Student: Which surface of the target, a DUF4352 domain-containing protein, does this minibinder cover?

Target: MPSKDRRRSMSIVLAAGVLIAASGCGDGRPEEPTTAPAPTVEPTTAEPTAEPTPEPTEATPTPAEIPNAGQEVRVEPGDAVPFYDFSQSFDSPPHVADIRVTGVEWDWSPPGDASDLCEYDPADGRYVAVDLAIESNAAAESYGTPFSGEDIVITDDAGEPAADYRDWESLACMSPGEEITVSLEQNTSYTGALLFVVEEDASQLRVDFHFDREGVTPTFVWQLSDF

Starting binder: MKVDVDIDEEKEEVKLTIYTEKELNLKEVEEVIKQVKNIIWDPLAEYYNSLGIPLDKPIAVDVYHKAEDKPRKLLYKAFIFKDGTVLLRQLN

In silico complex, binder last:
């Protein structure tokens, strides 16, 4: 059995002034065994995934069919690619920002002002900082579309993952303002970097559209050797 | 305030998603994360022990502002380290 791709989720509601925790005790409130919040399930089980199927088939033409759907598109350094926000639509996610990979800093190491929480260890592998520029447009959510290194994958030539995104190390080890984890506001420009530890066979960088089950977006691919 | 806890057994990762009804400043968010940590740590540790998984990686925390009937907005990211130290970054 390979792995148990099992993920577990639960939810806890905390009321103002009184912590109503599924397992909390200490406010004079009896502790519920953790079983209780069995969450309630979320009816959940169905909701998030049972996203109602939209109108995939278009009686009306899909006016903004995304170019190169389902295809790999080779991208040159500095060229912009569209970033699509699947939270707004799974079948026709809007183009909410342009992303450019502007550089790759091989053998990156932290600056002298890194946080005391930085646990950089060159024995973990070869560190690479990926430099990005992002320009959001008016279709971005007014409350911000999240972007982080979770939206980027580094792979080998076969498209298999070949790096780890170092999320807390990006925050702890890079200088303030150097790291590019953001809520994309409308019509705003961002620059910064994301930190990865790469394997020897790492060769490509890709934008990862996690929710593209239907292949409605292209896969944008940069060659790391081009940087 | 609502806290979602997501555990990925294969990657040995825990993510907390905190939704606050009002937009908190940095000091208020630090206090909320401390309170959430104090409530959830023992049950989480017990749950990990029952799975045979060490709790070695920092716990990832996303803090959203979610007002009634409005889309959520991610305002902070944090990581809770094993010794209880919190790395907190304000976004935007």
């Amino acid at each position: 059995m390979p792995s148990k791709d099992r993920r577990r989720s639960m939810s806890i509601v905390l009321a103002a002034g009184v912590l109503i925790a599924a397992s909390g005790c200490g406010d004079g409130r009896p502790e519920e065994p953790t079983t209780a919040p069995a969450p309630t399930v979320e009816p959940t089980t169905a909701e998030p995934t049972a996203e109602p199927t939209p109108e995939p088939t278009e009686a009306t033409p899909t006016p903004a069919e995304i170019p190169n759907a389902g295809q790999e598109v080779r991208v040159e350094p500095g060229d912009a690619v569209p970033f699509y926000d699947f939270s707004q639509s799974f079948d026709s996610p809007p183009h909410v920002a342009d992303i450019r990979v502007t550089g790759v800093e091989w053998d990156w190491s932290p600056p002298g002002d890194a946080s005391d929480l930085c646990e950089y260890d060159p024995a973990d592998g070869r560190y690479v900082a990926v430099d990005l520029a992002i320009e959001s447009n008016a279709a971005a959510e007014s409350y911000g579309t999240p972007f982080s290194g979770e939206d980027i994958v580094i792979t080998d030539d076969a498209g298999e993952p070949a790096a780890d995104y170092r999320d807390w190390e990006s925050l702890a080890c890079m200088s303030p303002g150097e790291e590019i984890t953001v809520s994309l506001e409308q019509n705003t420009s961002y620059t910064g970097a994301l930190l990865f530890v790469v394997e020897e066979d790492a060769s490509q960088l890709r934008v990862d559209f996690h929710f593209d089950r239907e292949g409605v977006t292209p896969t944008f691919v940069w060659q790391l050797s081009d940087f | 305030m609502k806290v979602d806890v997501d555990i990925d057994e294969e990657k040995e990762e825990v993510k907390l998603t905190i939704y606050t009804e009002k937009e908190l400043n940095l000091k208020e968010v630090e206090e909320v994360i401390k309170q959430v940590k104090n409530i959830i740590w023992d049950p989480l540790a017990e749950y990990y022990n029952s799975l045979g998984i060490p709790l070695d990686k920092p716990i990832a925390v996303d803090v959203y502002h979610k007002a009634e009937d409005k889309p959520r907005k991610l305002l902070y990211k944090a990581f809770i380290f094993k010794d209880g130290t919190v790395l907190l970054r304000q976004l935007n």

Tutor: It covers two areas. The binder's first strand pairs with the target's Arg6 to Leu14 stretch. Its later strands and loops lie across the target's Leu117, Trp168 and Leu171, reaching Tyr143, Pro146 and Thr181 to Ser183. Every structure and outcome here is a prediction, with no experimental measurement behind it. Each candidate is made from the reference, meaning the best design so far, and compared with it.

Student: Is V3M with D8N something I'd regret ordering?

Tutor: Not really; predicted binding is about the same. Both sit on the binder's first strand. Met3 keeps valine's backbone hydrogen bond to target Ile12. Asn8 still rests against target Arg7 but lacks aspartate's salt bridge, which suggests that charge pair is dispensable. The starting design remains the reference.

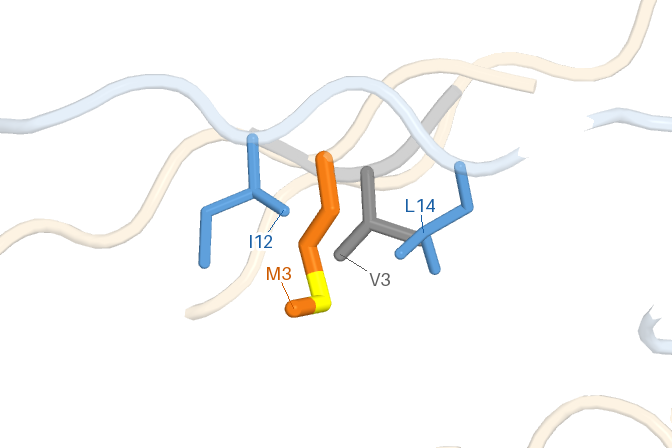
V3M beside target Ile12 and Leu14, with the old side chain gray, the new one orange and target residues blue. Here and below, any dashes link polar atoms that lie close in one sampled model; the text follows the consensus of the predictions, so the two can differ.

Student: Would P58I with L91Q be a step backward?

Tutor: Yes, predicted binding worsens greatly. In the reference, these loop residues lie against the target, Pro58 on Trp168 and Leu91 on Thr181. The candidate cannot be placed reliably, so its contacts are unknown. Losing proline's rigidity or leucine's nonpolar surface could be responsible. Neither edit is kept.

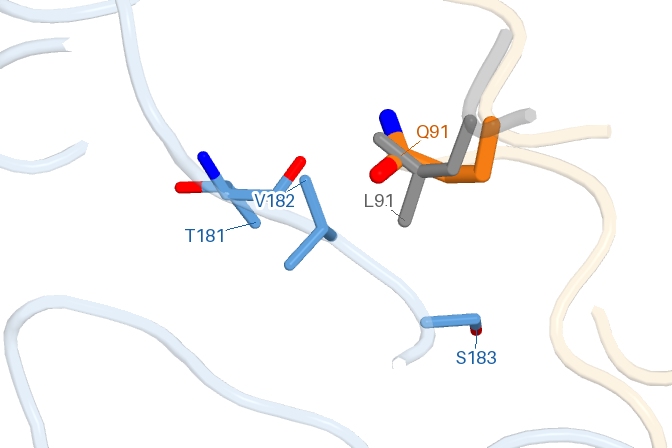
L91Q laid onto the earlier design's pose, with target Thr181, Val182 and Ser183.

Student: Should Y47D with L91S be considered a gain-of-binding variant?

Tutor: No, it is predicted to lose binding heavily, and is dropped. Tyr47, on the binder's helix, normally hydrogen-bonds to target Arg8. Aspartate has much less reach, and serine offers target Thr181 less surface than leucine does. Either might matter, but there is no trustworthy bound arrangement to inspect.

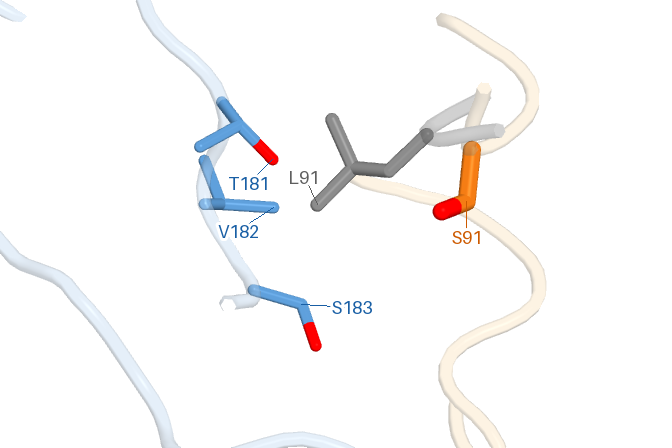
L91S with target Thr181, Val182 and Ser183.

Student: Does D8N with F79Y reduce how well the binder holds on?

Tutor: No, the modelled hold is essentially unaffected. On the binder's fourth strand, Tyr79 keeps phenylalanine's contacts with target Asp167, Trp168 and Leu171, and adds a hydrogen bond to Asp167. Asn8 loses the salt bridge and only grazes target Arg7. The effects may cancel or both be small. The reference stands.

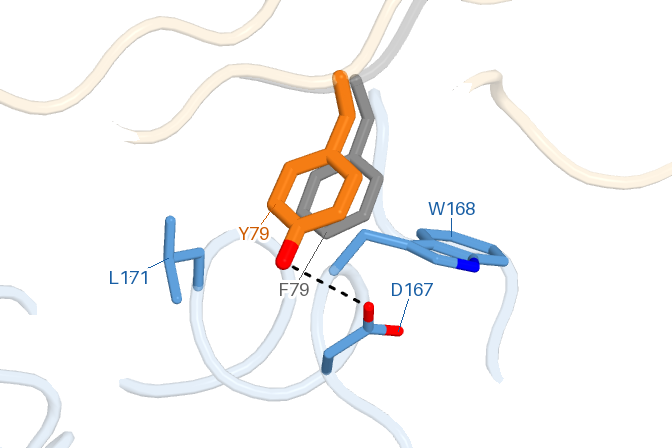
F79Y with target Asp167, Trp168 and Leu171.

Student: Is D8Y with P71L likely to strengthen binding?

Tutor: No, it is predicted to be neutral, so neither edit stays. Binder Tyr8 leans on target Arg7 without a salt bridge, while binder Asp6 forms one instead, perhaps compensating. In a binder loop, Leu71 gives up proline's contact with target Tyr143 and merely brushes Glu141.

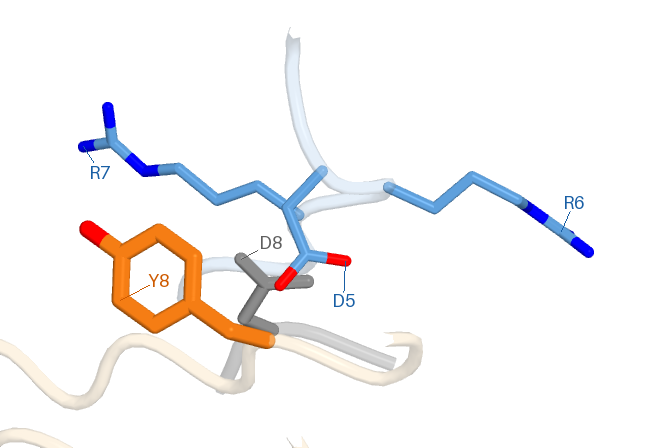
D8Y with target Asp5, Arg6 and Arg7.

Student: Explain how K57R with L74F changes binding.

Tutor: It boosts predicted binding, and this candidate becomes the reference. The binder's loop residue Lys57 has no steady partner, whereas Arg57 forms a salt bridge with target Asp164 and lies against Trp168. On the fourth strand, Phe74 keeps leucine's contacts with target Pro146 and Ser183 and also reaches Thr181. Arginine's flat, charged tip and phenylalanine's broad ring plausibly outweigh the losses, which include binder Lys73's salt bridge to target Glu185. Their shares cannot be separated.

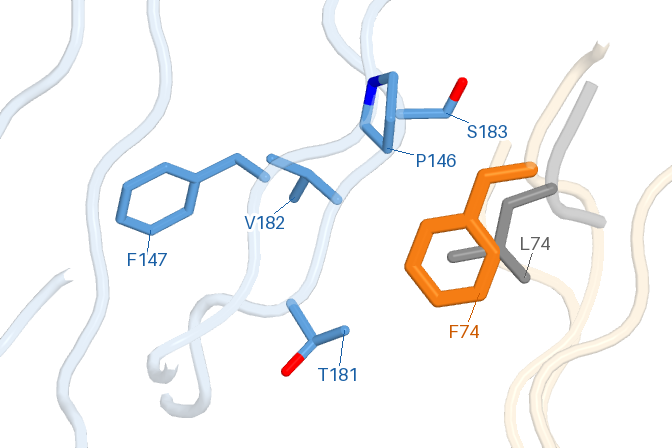
L74F with target Pro146, Phe147 and Thr181 to Ser183.

Student: Would I regret ordering F81Y with V86I?

Tutor: No, computed binding improves, and both edits join the reference. On the binder's fourth strand, Phe81 touches target Leu117, Glu119 and Trp168. Tyr81 stays against the last two and hydrogen-bonds to Leu117's backbone. On the fifth strand, Ile86 just reaches Leu117, where valine makes no lasting contact. The new hydroxyl is a tempting explanation, though this pair does not isolate it.

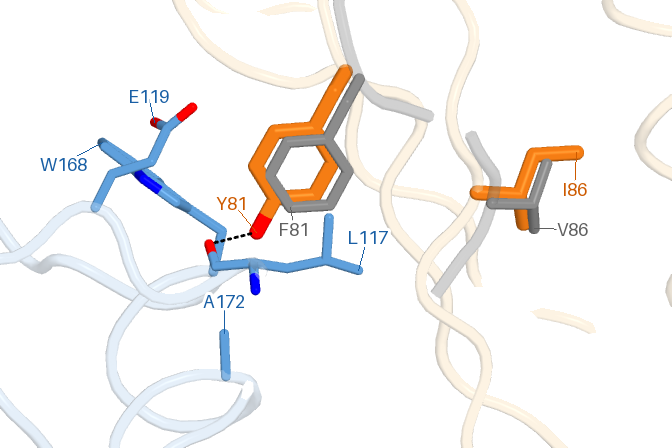
F81Y and V86I with target Leu117, Glu119, Trp168 and Ala172.

Student: Would E9A with F74L set this binder back?

Tutor: Yes, a long way in the prediction, so both are discarded. In a binder loop, Ala9 keeps the backbone bond to target Arg6 but loses glutamate's salt bridge. Leu74 retains target Pro146 but lets go of Thr181 and Ser183. The binder also shifts, and its Arg57 and Tyr81 lose their hydrogen bonds to the target backbone. The damage therefore seems to spread beyond the edited sites.

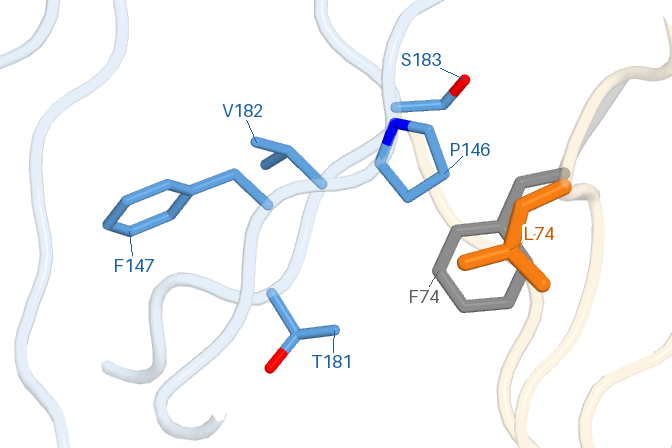
F74L with target Pro146, Phe147 and Thr181 to Ser183.

Student: Does R57H with Y81Q count as a gain-of-binding variant?

Tutor: No, the predicted loss is large, and the reference holds. No dependable complex emerges. Histidine is shorter than arginine and mostly uncharged, so it would struggle to replace the salt bridge to target Asp164. Glutamine can hydrogen-bond but has no ring to set against target Trp168. Both explanations are inferences from the reference.

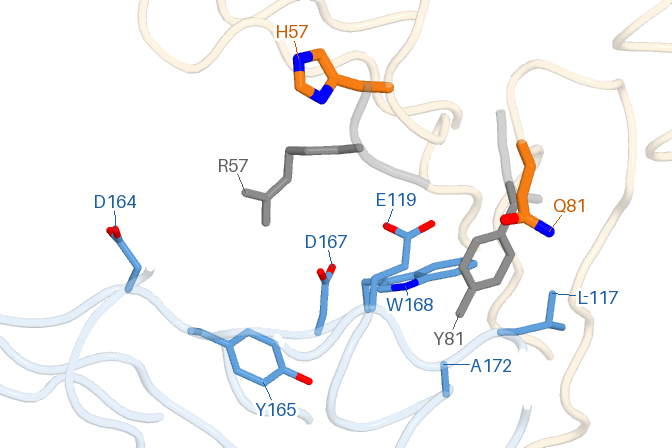
Y81Q and R57H with target Leu117, Glu119, Asp164 and Trp168.

Student: Does R72H with L87Q loosen the binder's hold?

Tutor: Yes, the expected hold is much reduced, and neither is kept. The binder's loop residue Arg72 only skims the target around Tyr143, and His72 has no stable contact. On the fifth strand, Gln87 meets target Leu117, Leu171 and Ala172 just as leucine does, but a polar amide probably suits those nonpolar neighbours poorly. Binder Tyr81 also loses its hydrogen bond and its contact with target Trp168.

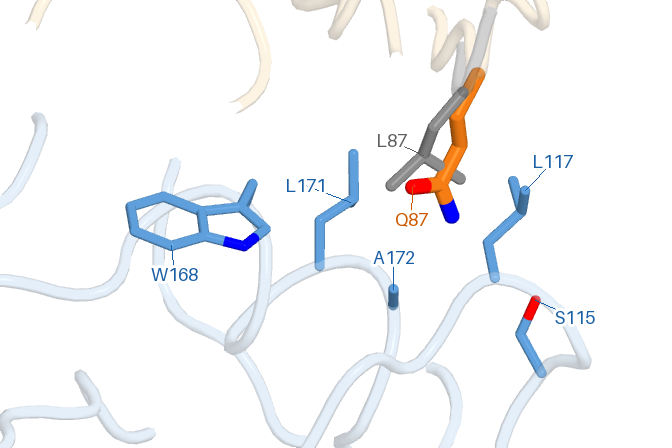
L87Q with target Leu117, Trp168, Leu171 and Ala172.

Student: Is R57K with Y81F likely to strengthen binding?

Tutor: No, it is predicted to weaken it sharply. Both edits restore starting residues. Lys57 hardly reaches target Trp168, and lacks arginine's salt bridge to Asp164 and hydrogen bond to Tyr165's backbone. Phe81 still touches target Leu117 and Trp168 but has no hydroxyl to donate. Keeping just a charge and a ring appears insufficient, and the reference is unchanged.

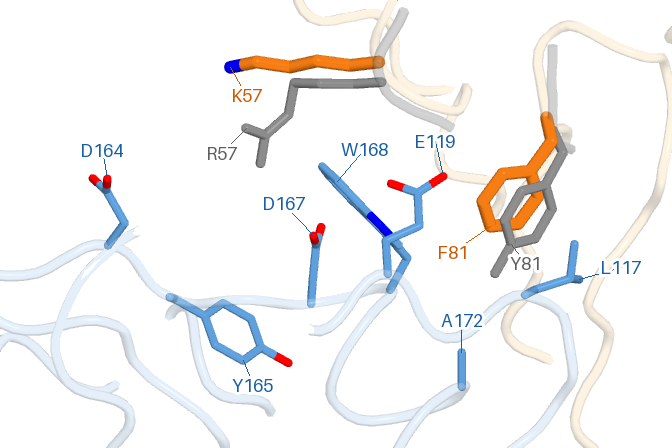
Y81F and R57K with target Leu117, Asp164, Tyr165 and Trp168.

Student: Briefly, how does Y81F with L91A change binding?

Tutor: It erodes modelled binding severely, so the reference stays. Binder Phe81 sits against target Leu117, Glu119 and Trp168 without tyrosine's hydrogen bond. Ala91, like leucine, makes only glancing contact with target Thr181 and Ser183. The missing hydroxyl is the clearest difference, although the smaller side chain at 91 may also cost something.

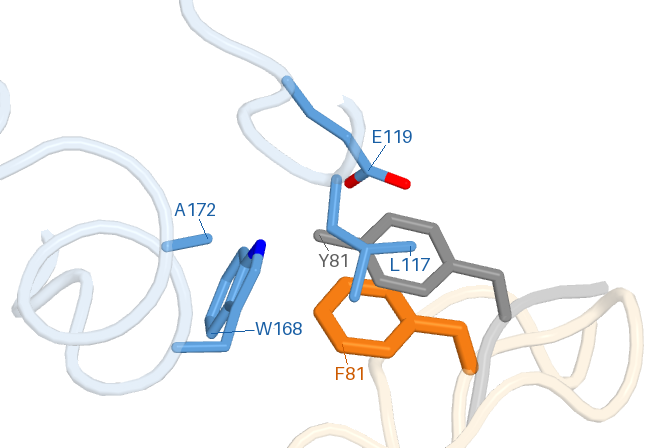
Y81F with target Leu117, Glu119, Trp168 and Ala172.

Student: Is I7E with E9W an order I'd regret?

Tutor: Not really; computed binding is roughly unchanged, and neither is carried forward. On the binder's first strand, Glu7 preserves isoleucine's backbone pairing with target Arg8. Trp9 preserves the pairing with target Arg6 while losing glutamate's packing and salt bridge. Backbone bonds seem to matter most here, which hints that F74L is the costlier half of the earlier pair with E9A.

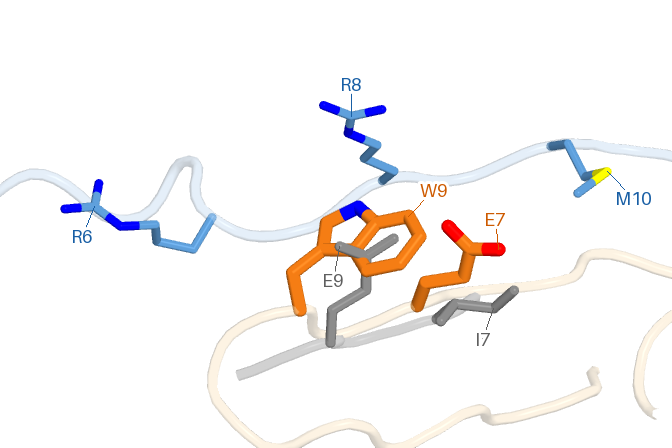
I7E and E9W with target Arg6, Arg8 and Met10.

Student: Would V3K with A60L be a step backward?

Tutor: Yes, predicted binding is far worse, and the candidate is set aside. In the reference, Val3 pairs with target Ile12, and Ala60, on the third strand, lightly touches target Asp167. Lysine may bring charge into nonpolar surroundings, or leucine may crowd its neighbours. Without a credible placement, contacts cannot settle it.

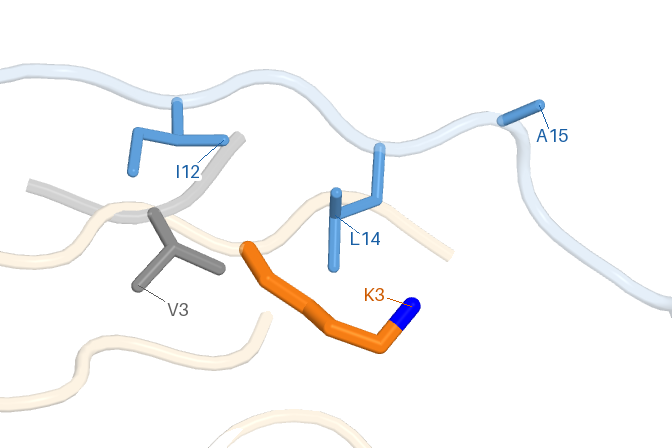
V3K with target Ile12, Leu14 and Ala15.

Student: Should V29A with L91I be considered a gain-of-binding variant?

Tutor: Yes, it gains predicted binding and becomes the reference. Position 29, on the binder's helix, has no regular target contact as valine or alanine. Ile91 settles against target Thr181, Val182 and Ser183, a stretch that leucine only grazes. Isoleucine branches closer to the backbone and may fit there better, although an indirect effect of Ala29 remains possible.

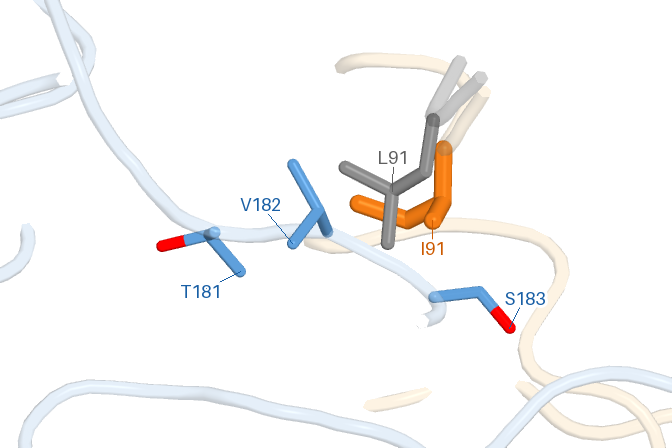
L91I with target Thr181, Val182 and Ser183.

Student: Which design is best overall?

Tutor: That one, carrying V29A, K57R, L74F, F81Y, V86I and L91I. Its predicted binding is far better than the starting design's, and its interface is modelled with confidence.

Final binder: MKVDVDIDEEKEEVKLTIYTEKELNLKEAEEVIKQVKNIIWDPLAEYYNSLGIPLDRPIAVDVYHKAEDKPRKFLYKAFIYKDGTILLRQIN

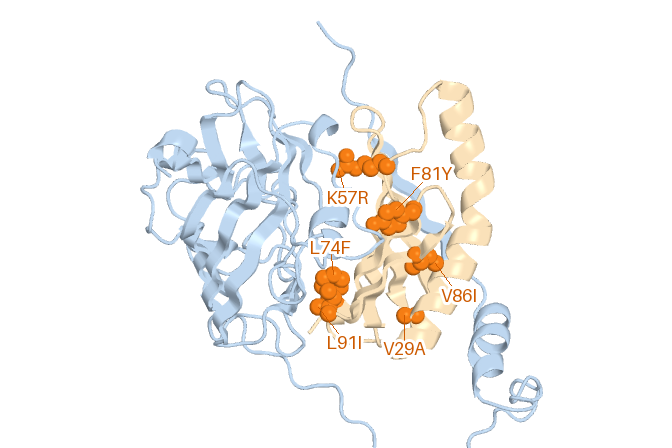
The final complex, with the target pale blue, the binder pale orange and side chains that differ from the start as orange spheres.

Student: What does this target want from a binder?

Tutor: The predictions favor a first strand whose backbone pairs with target Arg6 to Leu14, with some freedom in the side chains at binder positions 7 to 9. Around target Trp168, they favor arginine at binder position 57 to reach Asp164, an aromatic ring at 79, and tyrosine at 81 to bond with Leu117's backbone. Nonpolar binder residues complete the surface: Leu87 against target Leu117 and Leu171, Phe74 against Pro146 and Thr181, and Ile91 along Thr181 to Ser183.

Because the edits come in pairs, individual preferences are inferred. With that caution, the predictions argue against shortening binder Arg57, shrinking Phe74, removing Tyr81's hydroxyl, making position 87 polar, or making 91 small or polar. They also favor leaving Pro58 alone and avoiding charge at 3 combined with bulk at 60.